Interviewer: The target is a putative urease from a Nitrosopumilales archaeon.

Target sequence: MILINTFVKGDPDVPPITPKFEYDSSSEKIFLNGVNLIKDRLARNLRINLYETLMLYCAYIVSELRSGKTVASIQENANRILSPDKVMIGVPESIRKIVFDVIIDDRSKEIVTFEEPIPIVNYILIHKSEND

Starting binder: SEKEKILEIVFEEFLKLLKPEHVEMGKDVIKDYKKEGVISKEKMVELLDKLSDDEFFSFKDGVEKLINKYGNLFFQVVYIIANDYYDNKFNN

Predicted structure:
Amino acid sequence: MILINTFVKGDPDVPPITPKFEYDSSSEKIFLNGVNLIKDRLARNLRINLYETLMLYCAYIVSELRSGKTVASIQENANRILSPDKVMIGVPESIRKIVFDVIIDDRSKEIVTFEEPIPIVNYILIHKSEND
Amino acid sequence: SEKEKILEIVFEEFLKLLKPEHVEMGKDVIKDYKKEGVISKEKMVELLDKLSDDEFFSFKDGVEKLINKYGNLFFQVVYIIANDYYDNKFNN
């Protein structure tokens, strides 16, 4: 049984969103139901929102831990999970840092930290496009 | 149990997002979840097809607020289905 609590930090000027939501792998069917829907949307080149992104990250962490990967390895590869074109506008700025509290079988706790897991487009490049 | 009490609240809040004439369809979605452990995309789409555009946007906003309040996987999956419905209907 795996439980994941998320804590999200975005840019200071991004409107605040409730950073915490919870995954409970004891409900594995509904968890996989949601993950499969998200993967299907990505395969159809649809952009996903903040909540879908966090759910996909939780699935990645669970899969990697079950495969015997270390927390360090998971954190090093975090920025290869999603590119900016896969998420809705504003999502990269909303998730500058994510801390995942992972509880395994009610006995052990792992802290997984993603730092800037989605590369952020330079602010000047965005405003340059608007001026054209 | 406390988990069962939380799920009953989750289901009540879900049904409150629906007009009275759609509540039975919402109960059908809950029944599938209780029995199979999943949410039927097809049944959710059938329910969403009954909503006007304004009702759909209100429903989607309501589900997002309930995710923020309860964090339950039920609402998260409903929200994913609603996002997909939006993309299929309004982004074609």

Designer: All structures and outcomes here are computed predictions, so real binding may differ.

Interviewer: What does p.Lys41Glu + p.Gln76Asp do in the first round?

Designer: Predicted affinity falls, so the start remains the running best. Binder Glu41 removes a like-charge pairing with target Arg44, while Asp76 keeps the contact with target Phe21 and adds Met55. Placing a charge against those hydrophobic side chains may cost more than the relief is worth.

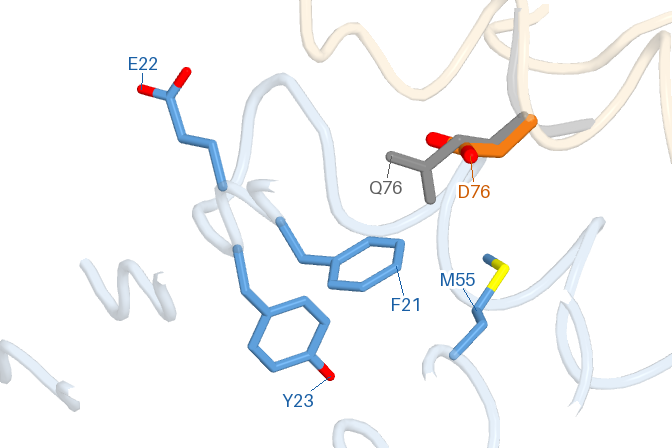
Close-up of p.Gln76Asp with target Phe21, Tyr23 and Met55, showing the old side chain in gray, the new in orange and target residues in blue. Only one of the repeated predictions is pictured each time, with dashes for its possible hydrogen bonds; the text counts only contacts that most of the models share.

Interviewer: And p.Asn83His + p.Asp84Tyr?

Designer: Predicted affinity falls sharply. In the binder's fifth helix, His83 gains hydrogen bonds to target Arg41, Asn49 and Glu52. Its neighbor Tyr84, however, gives up aspartate's salt bridges to target Arg41 and Arg44, the likelier source of the loss.

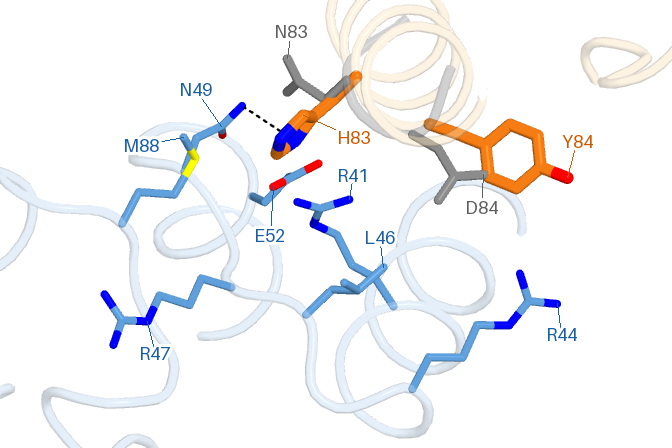
Close-up of p.Asn83His + p.Asp84Tyr with target Arg41, Arg44, Asn49 and Glu52.

Interviewer: What about p.Val38Thr + p.Gln76Met?

Designer: Predicted affinity rises, and this becomes the running best. Thr38, in a binder loop, rests against target Lys29 and Asn33 as valine does. Met76 reaches beyond target Phe21 to Tyr51, Glu52 and Met55. A flexible, nonpolar chain plausibly suits that largely hydrophobic patch, though the mutations aren't tested separately.

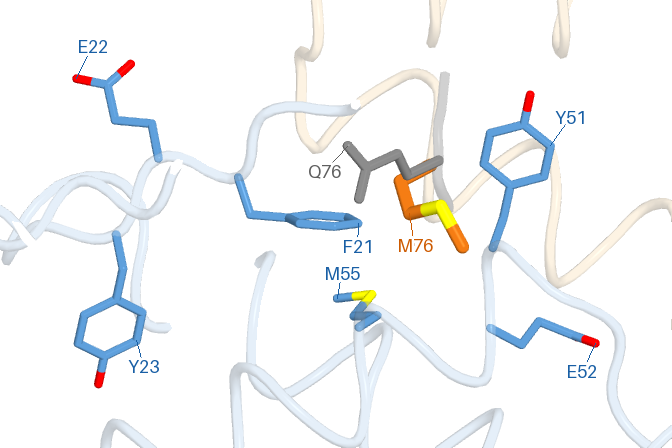
Close-up of p.Gln76Met with target Phe21, Tyr51, Glu52 and Met55.

Interviewer: On that new background, p.Leu73Ile + p.Asp87Glu?

Designer: There is a large fall in predicted affinity. Binder Ile73 still meets target Ile30 and Phe31 and adds Met55, but the longer Glu87 loses the salt bridge to target Arg41. That loss, or isoleucine's branched shape fitting the helix less well, could be responsible.

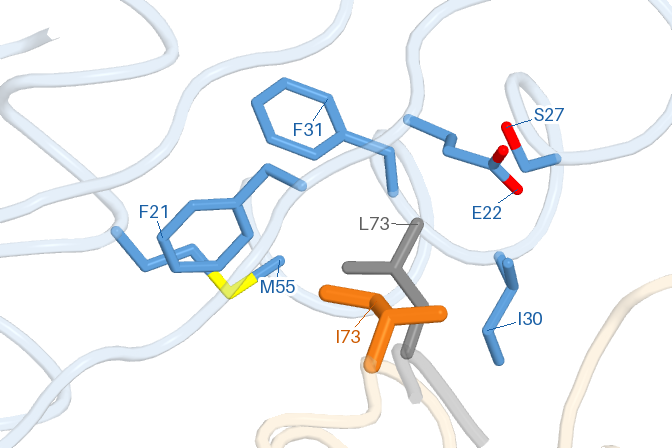
Close-up of p.Leu73Ile with target Ile30, Phe31 and Met55.

Interviewer: How does p.Lys3Pro + p.Asn68Asp fare?

Designer: Predicted affinity holds about level, and the running best stays. Binder Asp68, similar in shape to asparagine, preserves the hydrogen bond and packing with target Tyr51. Pro3 drops the salt bridge to target Asp24, which suggests that bridge is dispensable.

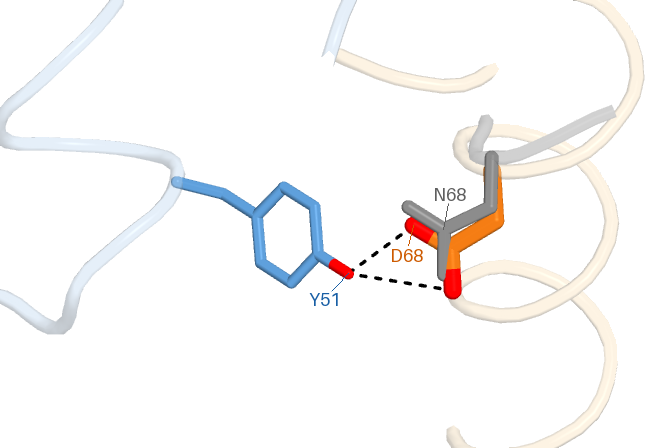
Close-up of p.Asn68Asp with target Tyr51.

Interviewer: Next is p.Leu73Trp + p.Phe74Leu + p.Asp84Ile.

Designer: Predicted affinity falls steeply. Binder Trp73 spreads onto target Phe21, Met55 and Cys58 and hydrogen-bonds to the Glu22 backbone, while position 74 only grazes target Ile30 either way. Ile84 trades the arginine salt bridges for packing against target Leu37 and Arg41. Extra hydrophobic contact apparently doesn't replace charge pairing.

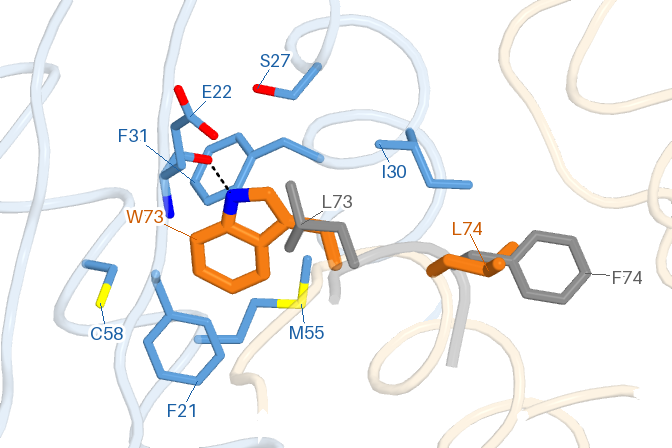
Close-up of p.Leu73Trp + p.Phe74Leu with target Phe21, Glu22, Ile30, Phe31, Met55 and Cys58.

Interviewer: What happens with p.Phe74Trp + p.Asp84Asn?

Designer: Predicted affinity falls a long way. Binder Asn84 has nearly aspartate's shape and hydrogen-bonds to target Arg41, but being neutral it forms no salt bridge. That points to charge, although Trp74, hardly touching the target, could also disturb the binder's own packing.

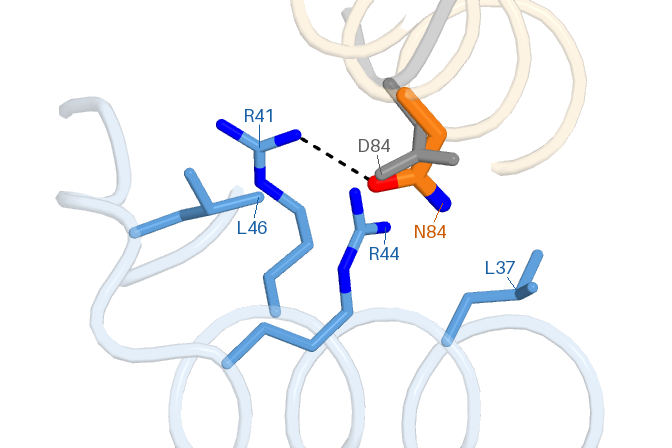
Close-up of p.Asp84Asn with target Leu37, Arg41 and Arg44.

Interviewer: And p.Thr38Asn + p.Ile39Lys + p.Gly71Glu?

Designer: This gives a large fall in predicted affinity. Binder Asn38 lets go of target Lys29 and merely brushes Asn33. Lys39 loses isoleucine's packing on target Ile30 and its backbone hydrogen bond to Asn33, and brings a positive charge near Lys29. Glu71 makes only glancing contacts, so the weakened grip at 38 and 39 seems the likelier cause.

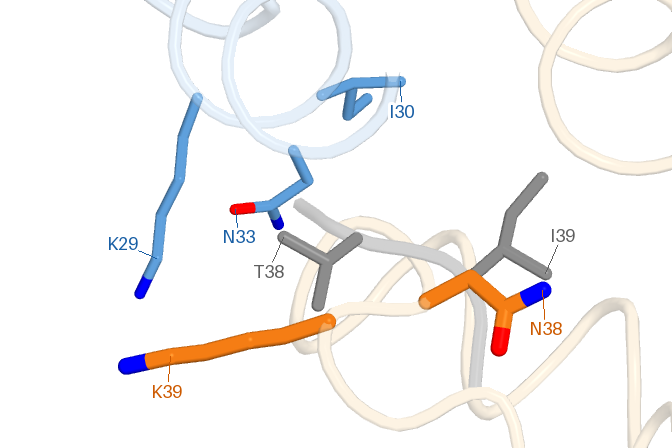
Close-up of p.Thr38Asn + p.Ile39Lys with target Lys29, Ile30 and Asn33.

Interviewer: What of p.Lys3Leu + p.Tyr33Arg + p.Thr38Leu?

Designer: Predicted affinity is essentially unchanged, so nothing is carried forward. Binder Arg33 lies against target Ile30 like tyrosine, presumably using its hydrocarbon stem, and Leu38 maintains the packing with target Lys29 and Asn33. Leu3 loses the bridge to target Asp24, again without evident cost.

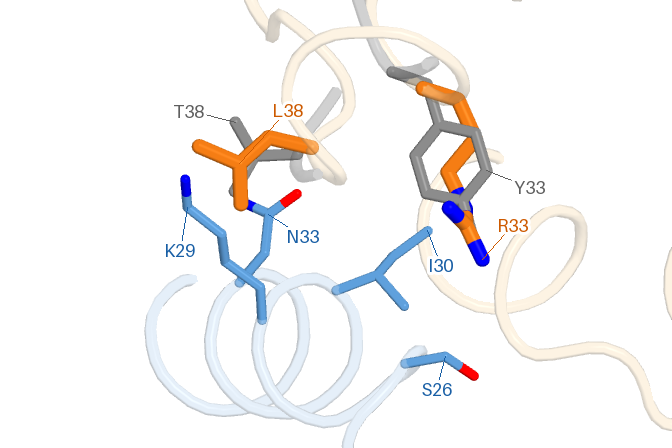
Close-up of p.Tyr33Arg + p.Thr38Leu with target Lys29, Ile30 and Asn33.

Interviewer: Then p.Gly71Glu + p.Leu73Phe + p.Asp84Leu?

Designer: Down goes predicted affinity, by a wide margin. Binder Phe73 adds contacts with target Phe21, Ser27 and Met55, and Glu71 only skims target Lys20. Leu84 packs against target Leu37 and Arg41 but cannot balance the arginines' charge, probably the main penalty.

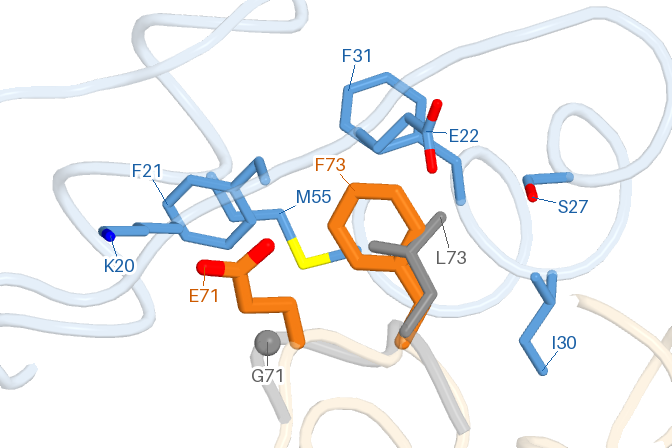
Close-up of p.Gly71Glu + p.Leu73Phe with target Lys20, Phe21, Ile30, Phe31 and Met55.

Interviewer: How about p.Gly71Asp + p.Asn83His + p.Asn91Ile?

Designer: Predicted affinity rises, making this the running best. Binder Asn83 engages mainly target Glu52, whereas histidine's larger polar ring packs against Arg41, Asn49 and Glu52 and hydrogen-bonds to the latter two. This time Asp84 remains beside it. Loop residue Asp71 settles against target Lys20, and position 91 has no lasting contact before or after. His83 and Asp71 are both plausible contributors.

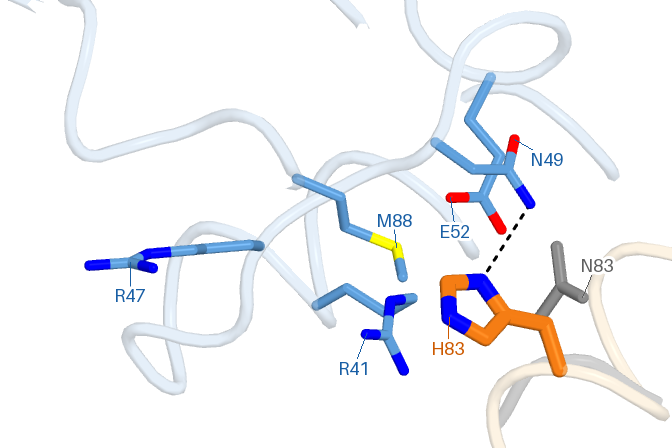
Close-up of p.Asn83His with target Arg41, Asn49 and Glu52.

Interviewer: From there, p.Asp71Ser + p.Val77Leu + p.His83Asn?

Designer: Predicted affinity falls. Binder Ser71 and Leu77 retain their contacts with target Lys20 and Ile30, respectively, but Asn83 holds only target Glu52. The loop around binder Thr38 also loses packing and changes its backbone hydrogen bonding, so histidine's removal may be only part of the explanation.

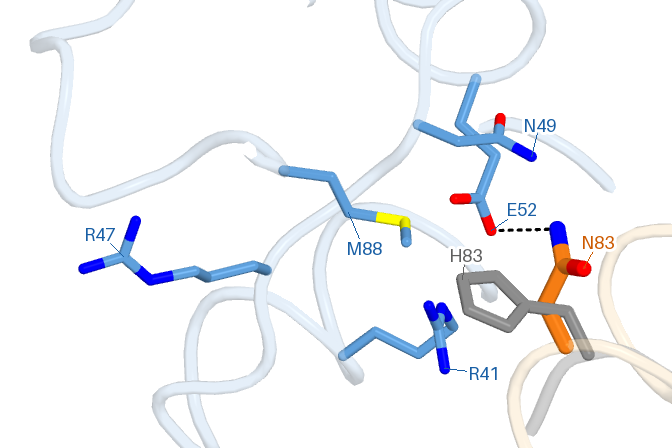
Close-up of p.His83Asn with target Arg41, Asn49 and Glu52.

Interviewer: What does p.Lys3Asp + p.Leu73Pro + p.Ile80Met give?

Designer: A steep fall in predicted affinity. Binder Asp3 loses the bridge to target Asp24. Pro73 gives up target Tyr23 and may strain its own helix. Met80 shifts from target Leu37 toward Glu52 and Met55, while His83 loses packing with target Arg41 and Glu52. The fifth helix probably seats less well.

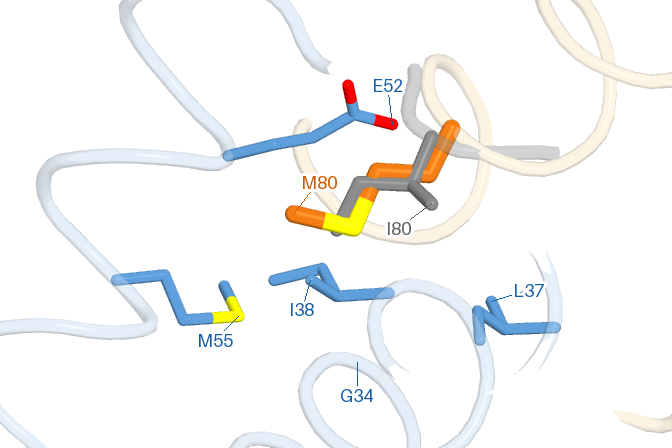
Close-up of p.Ile80Met with target Gly34, Leu37, Ile38, Glu52 and Met55.

Interviewer: And p.Gly37Glu + p.Asp84Lys?

Designer: Predicted affinity falls drastically, with no reliable bound arrangement to inspect. In the running best, binder Gly37 hydrogen-bonds backbone to backbone with target Ile30, and Asp84 pairs with target Arg41 and Arg44. Glutamate might crowd that close approach, and lysine would be expected to repel the arginines.

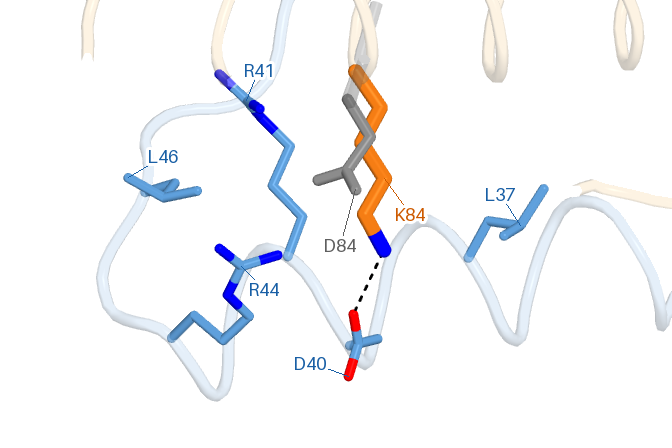
Close-up of p.Asp84Lys with target Asp40, Arg41 and Arg44.

Interviewer: What follows from p.Tyr33Phe + p.Glu36Ile + p.Asp87Glu?

Designer: Predicted affinity falls, though the mutated residues' contacts don't show why. Binder Phe33 still meets target Ile30, position 36 stays at the fringe near target Lys29, and Glu87 keeps the bridge to target Arg41 this time. The cost may be indirect, since binder His83 loses its hold on target Arg41 and Asn49.

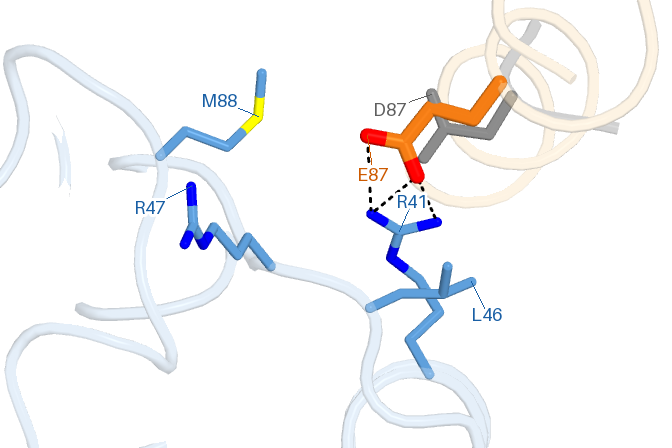
Close-up of p.Asp87Glu with target Arg41, Leu46 and Met88.

Interviewer: Now p.Lys3Glu + p.Tyr33Met + p.Met76Lys?

Designer: The result is a fall in predicted affinity. Binder Lys76 keeps target Phe21 and hydrogen-bonds to the Lys20 backbone, but leaves Tyr51. As with aspartate, a charge may suit this patch poorly. Glu3 also places a like charge near target Asp24, while Met33 preserves the contact with target Ile30.

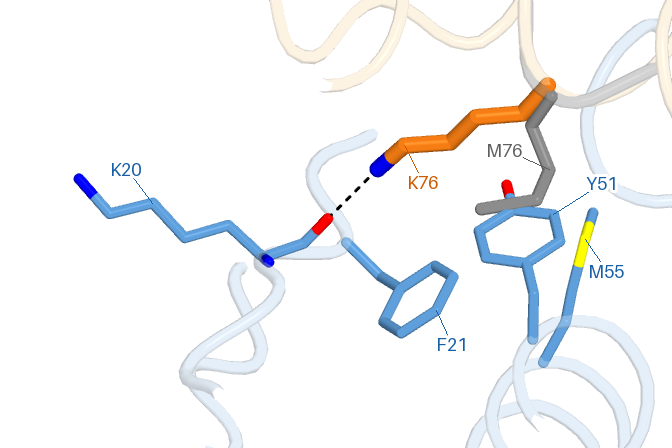
Close-up of p.Met76Lys with target Lys20, Phe21 and Tyr51.

Interviewer: And p.Thr38Leu + p.Asp71Gly + p.His83Asp?

Designer: Predicted affinity falls. Binder Asp83 forms a salt bridge to target Arg41 and keeps the hydrogen bond to Asn49, but sits close to the negative Glu52. Histidine may better suit a spot flanked by opposite charges. Gly71 also gives up packing with target Lys20, while Leu38 keeps threonine's contacts.

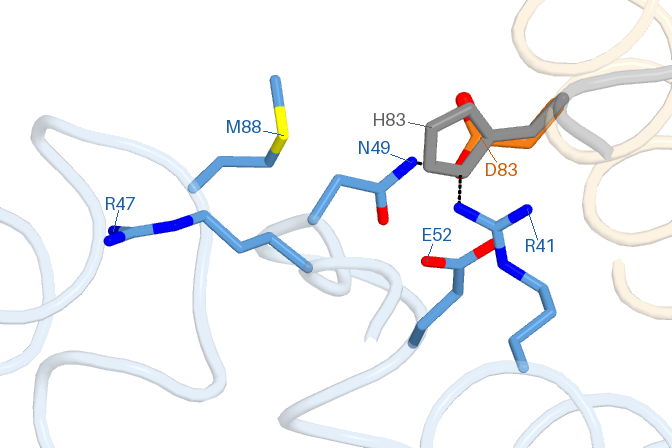
Close-up of p.His83Asp with target Arg41, Asn49 and Glu52.

Interviewer: What about p.Tyr79Pro + p.Asp84Tyr?

Designer: Predicted affinity falls heavily, and the binder shifts on the target. Tyr84 touches target Leu37 instead of bridging Arg41 and Arg44. Pro79 loses only light contacts with target Asn49 and Tyr51, but a mid-helix proline lacks a backbone hydrogen-bond donor and could bend the main binding helix.

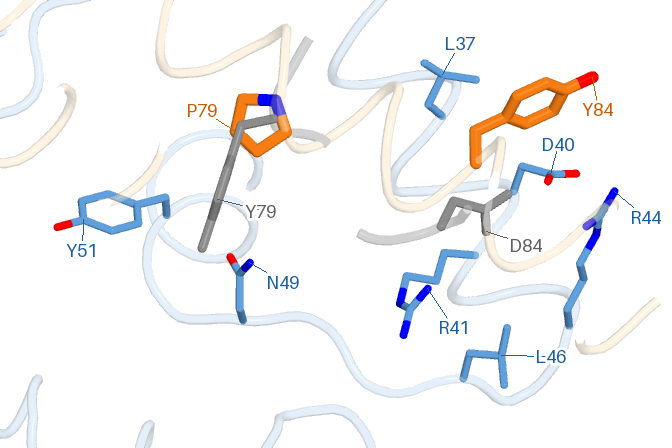
Close-up of p.Tyr79Pro + p.Asp84Tyr with target Leu37, Arg41, Arg44, Asn49 and Tyr51.

Interviewer: And p.Lys3Asn + p.Val77Ile?

Designer: Predicted affinity falls sharply, which the contacts don't readily explain. Binder Asn3 loses the bridge to target Asp24, but earlier rounds tolerate that. Ile77 adds target Gly34 and Met55 to valine's contact with Ile30. Since the round with Leu77 also falls, this space may be too tight for anything larger.

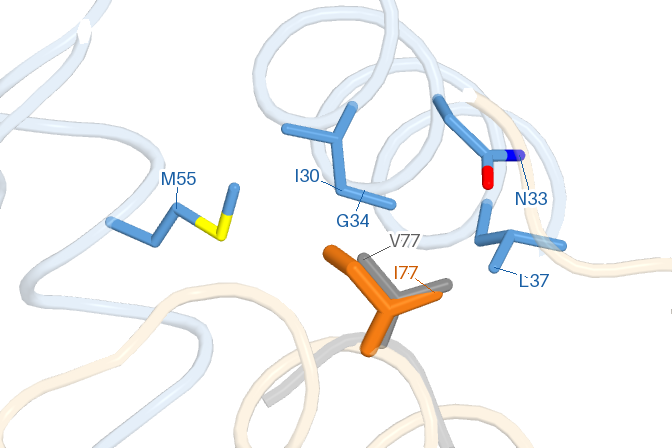
Close-up of p.Val77Ile with target Ile30, Gly34 and Met55.

Interviewer: Which design comes out best overall?

Designer: The one from round eleven, carrying p.Val38Thr + p.Gly71Asp + p.Gln76Met + p.Asn83His + p.Asn91Ile. Its interface is confidently modelled, and its predicted affinity exceeds the start's.

Final binder: SEKEKILEIVFEEFLKLLKPEHVEMGKDVIKDYKKEGTISKEKMVELLDKLSDDEFFSFKDGVEKLINKYDNLFFMVVYIIAHDYYDNKFIN

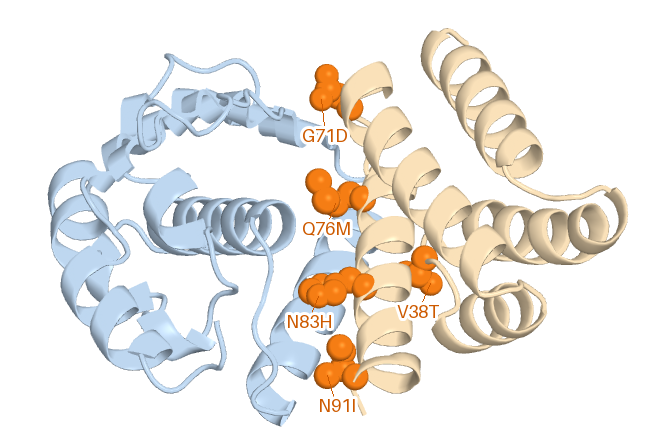
The whole final complex, with the target pale blue, the binder pale orange and side chains that differ from the start as orange spheres.

Interviewer: So what does this target want from a binder?

Designer: The predictions favor a fifth helix that combines charge pairing with snug hydrophobic packing. The clearest preference is binder Asp84 facing target Arg41 and Arg44: every replacement accompanies a large predicted loss, though always alongside other mutations. Asp87 supports it at target Arg41, and His83 spans the polar patch of target Arg41, Asn49 and Glu52.

For packing, they favor binder Met76 against target Phe21 and Tyr51, Leu73 and Val77 against target Ile30, and Ile80 and Ile81 against target Leu37. In the loops, they favor keeping Gly37 and Ile39 close to target Ile30 and Asn33, with Asp71 beside target Lys20. Binder positions 3, 33, 38 and 68 accept some substitutions.

They argue against charge at binder position 76, prolines in the fifth helix, and like charges near target Lys29 or Glu52. Extra bulk at binder position 73 or 77 adds contacts in several designs, yet none of those gains predicted affinity.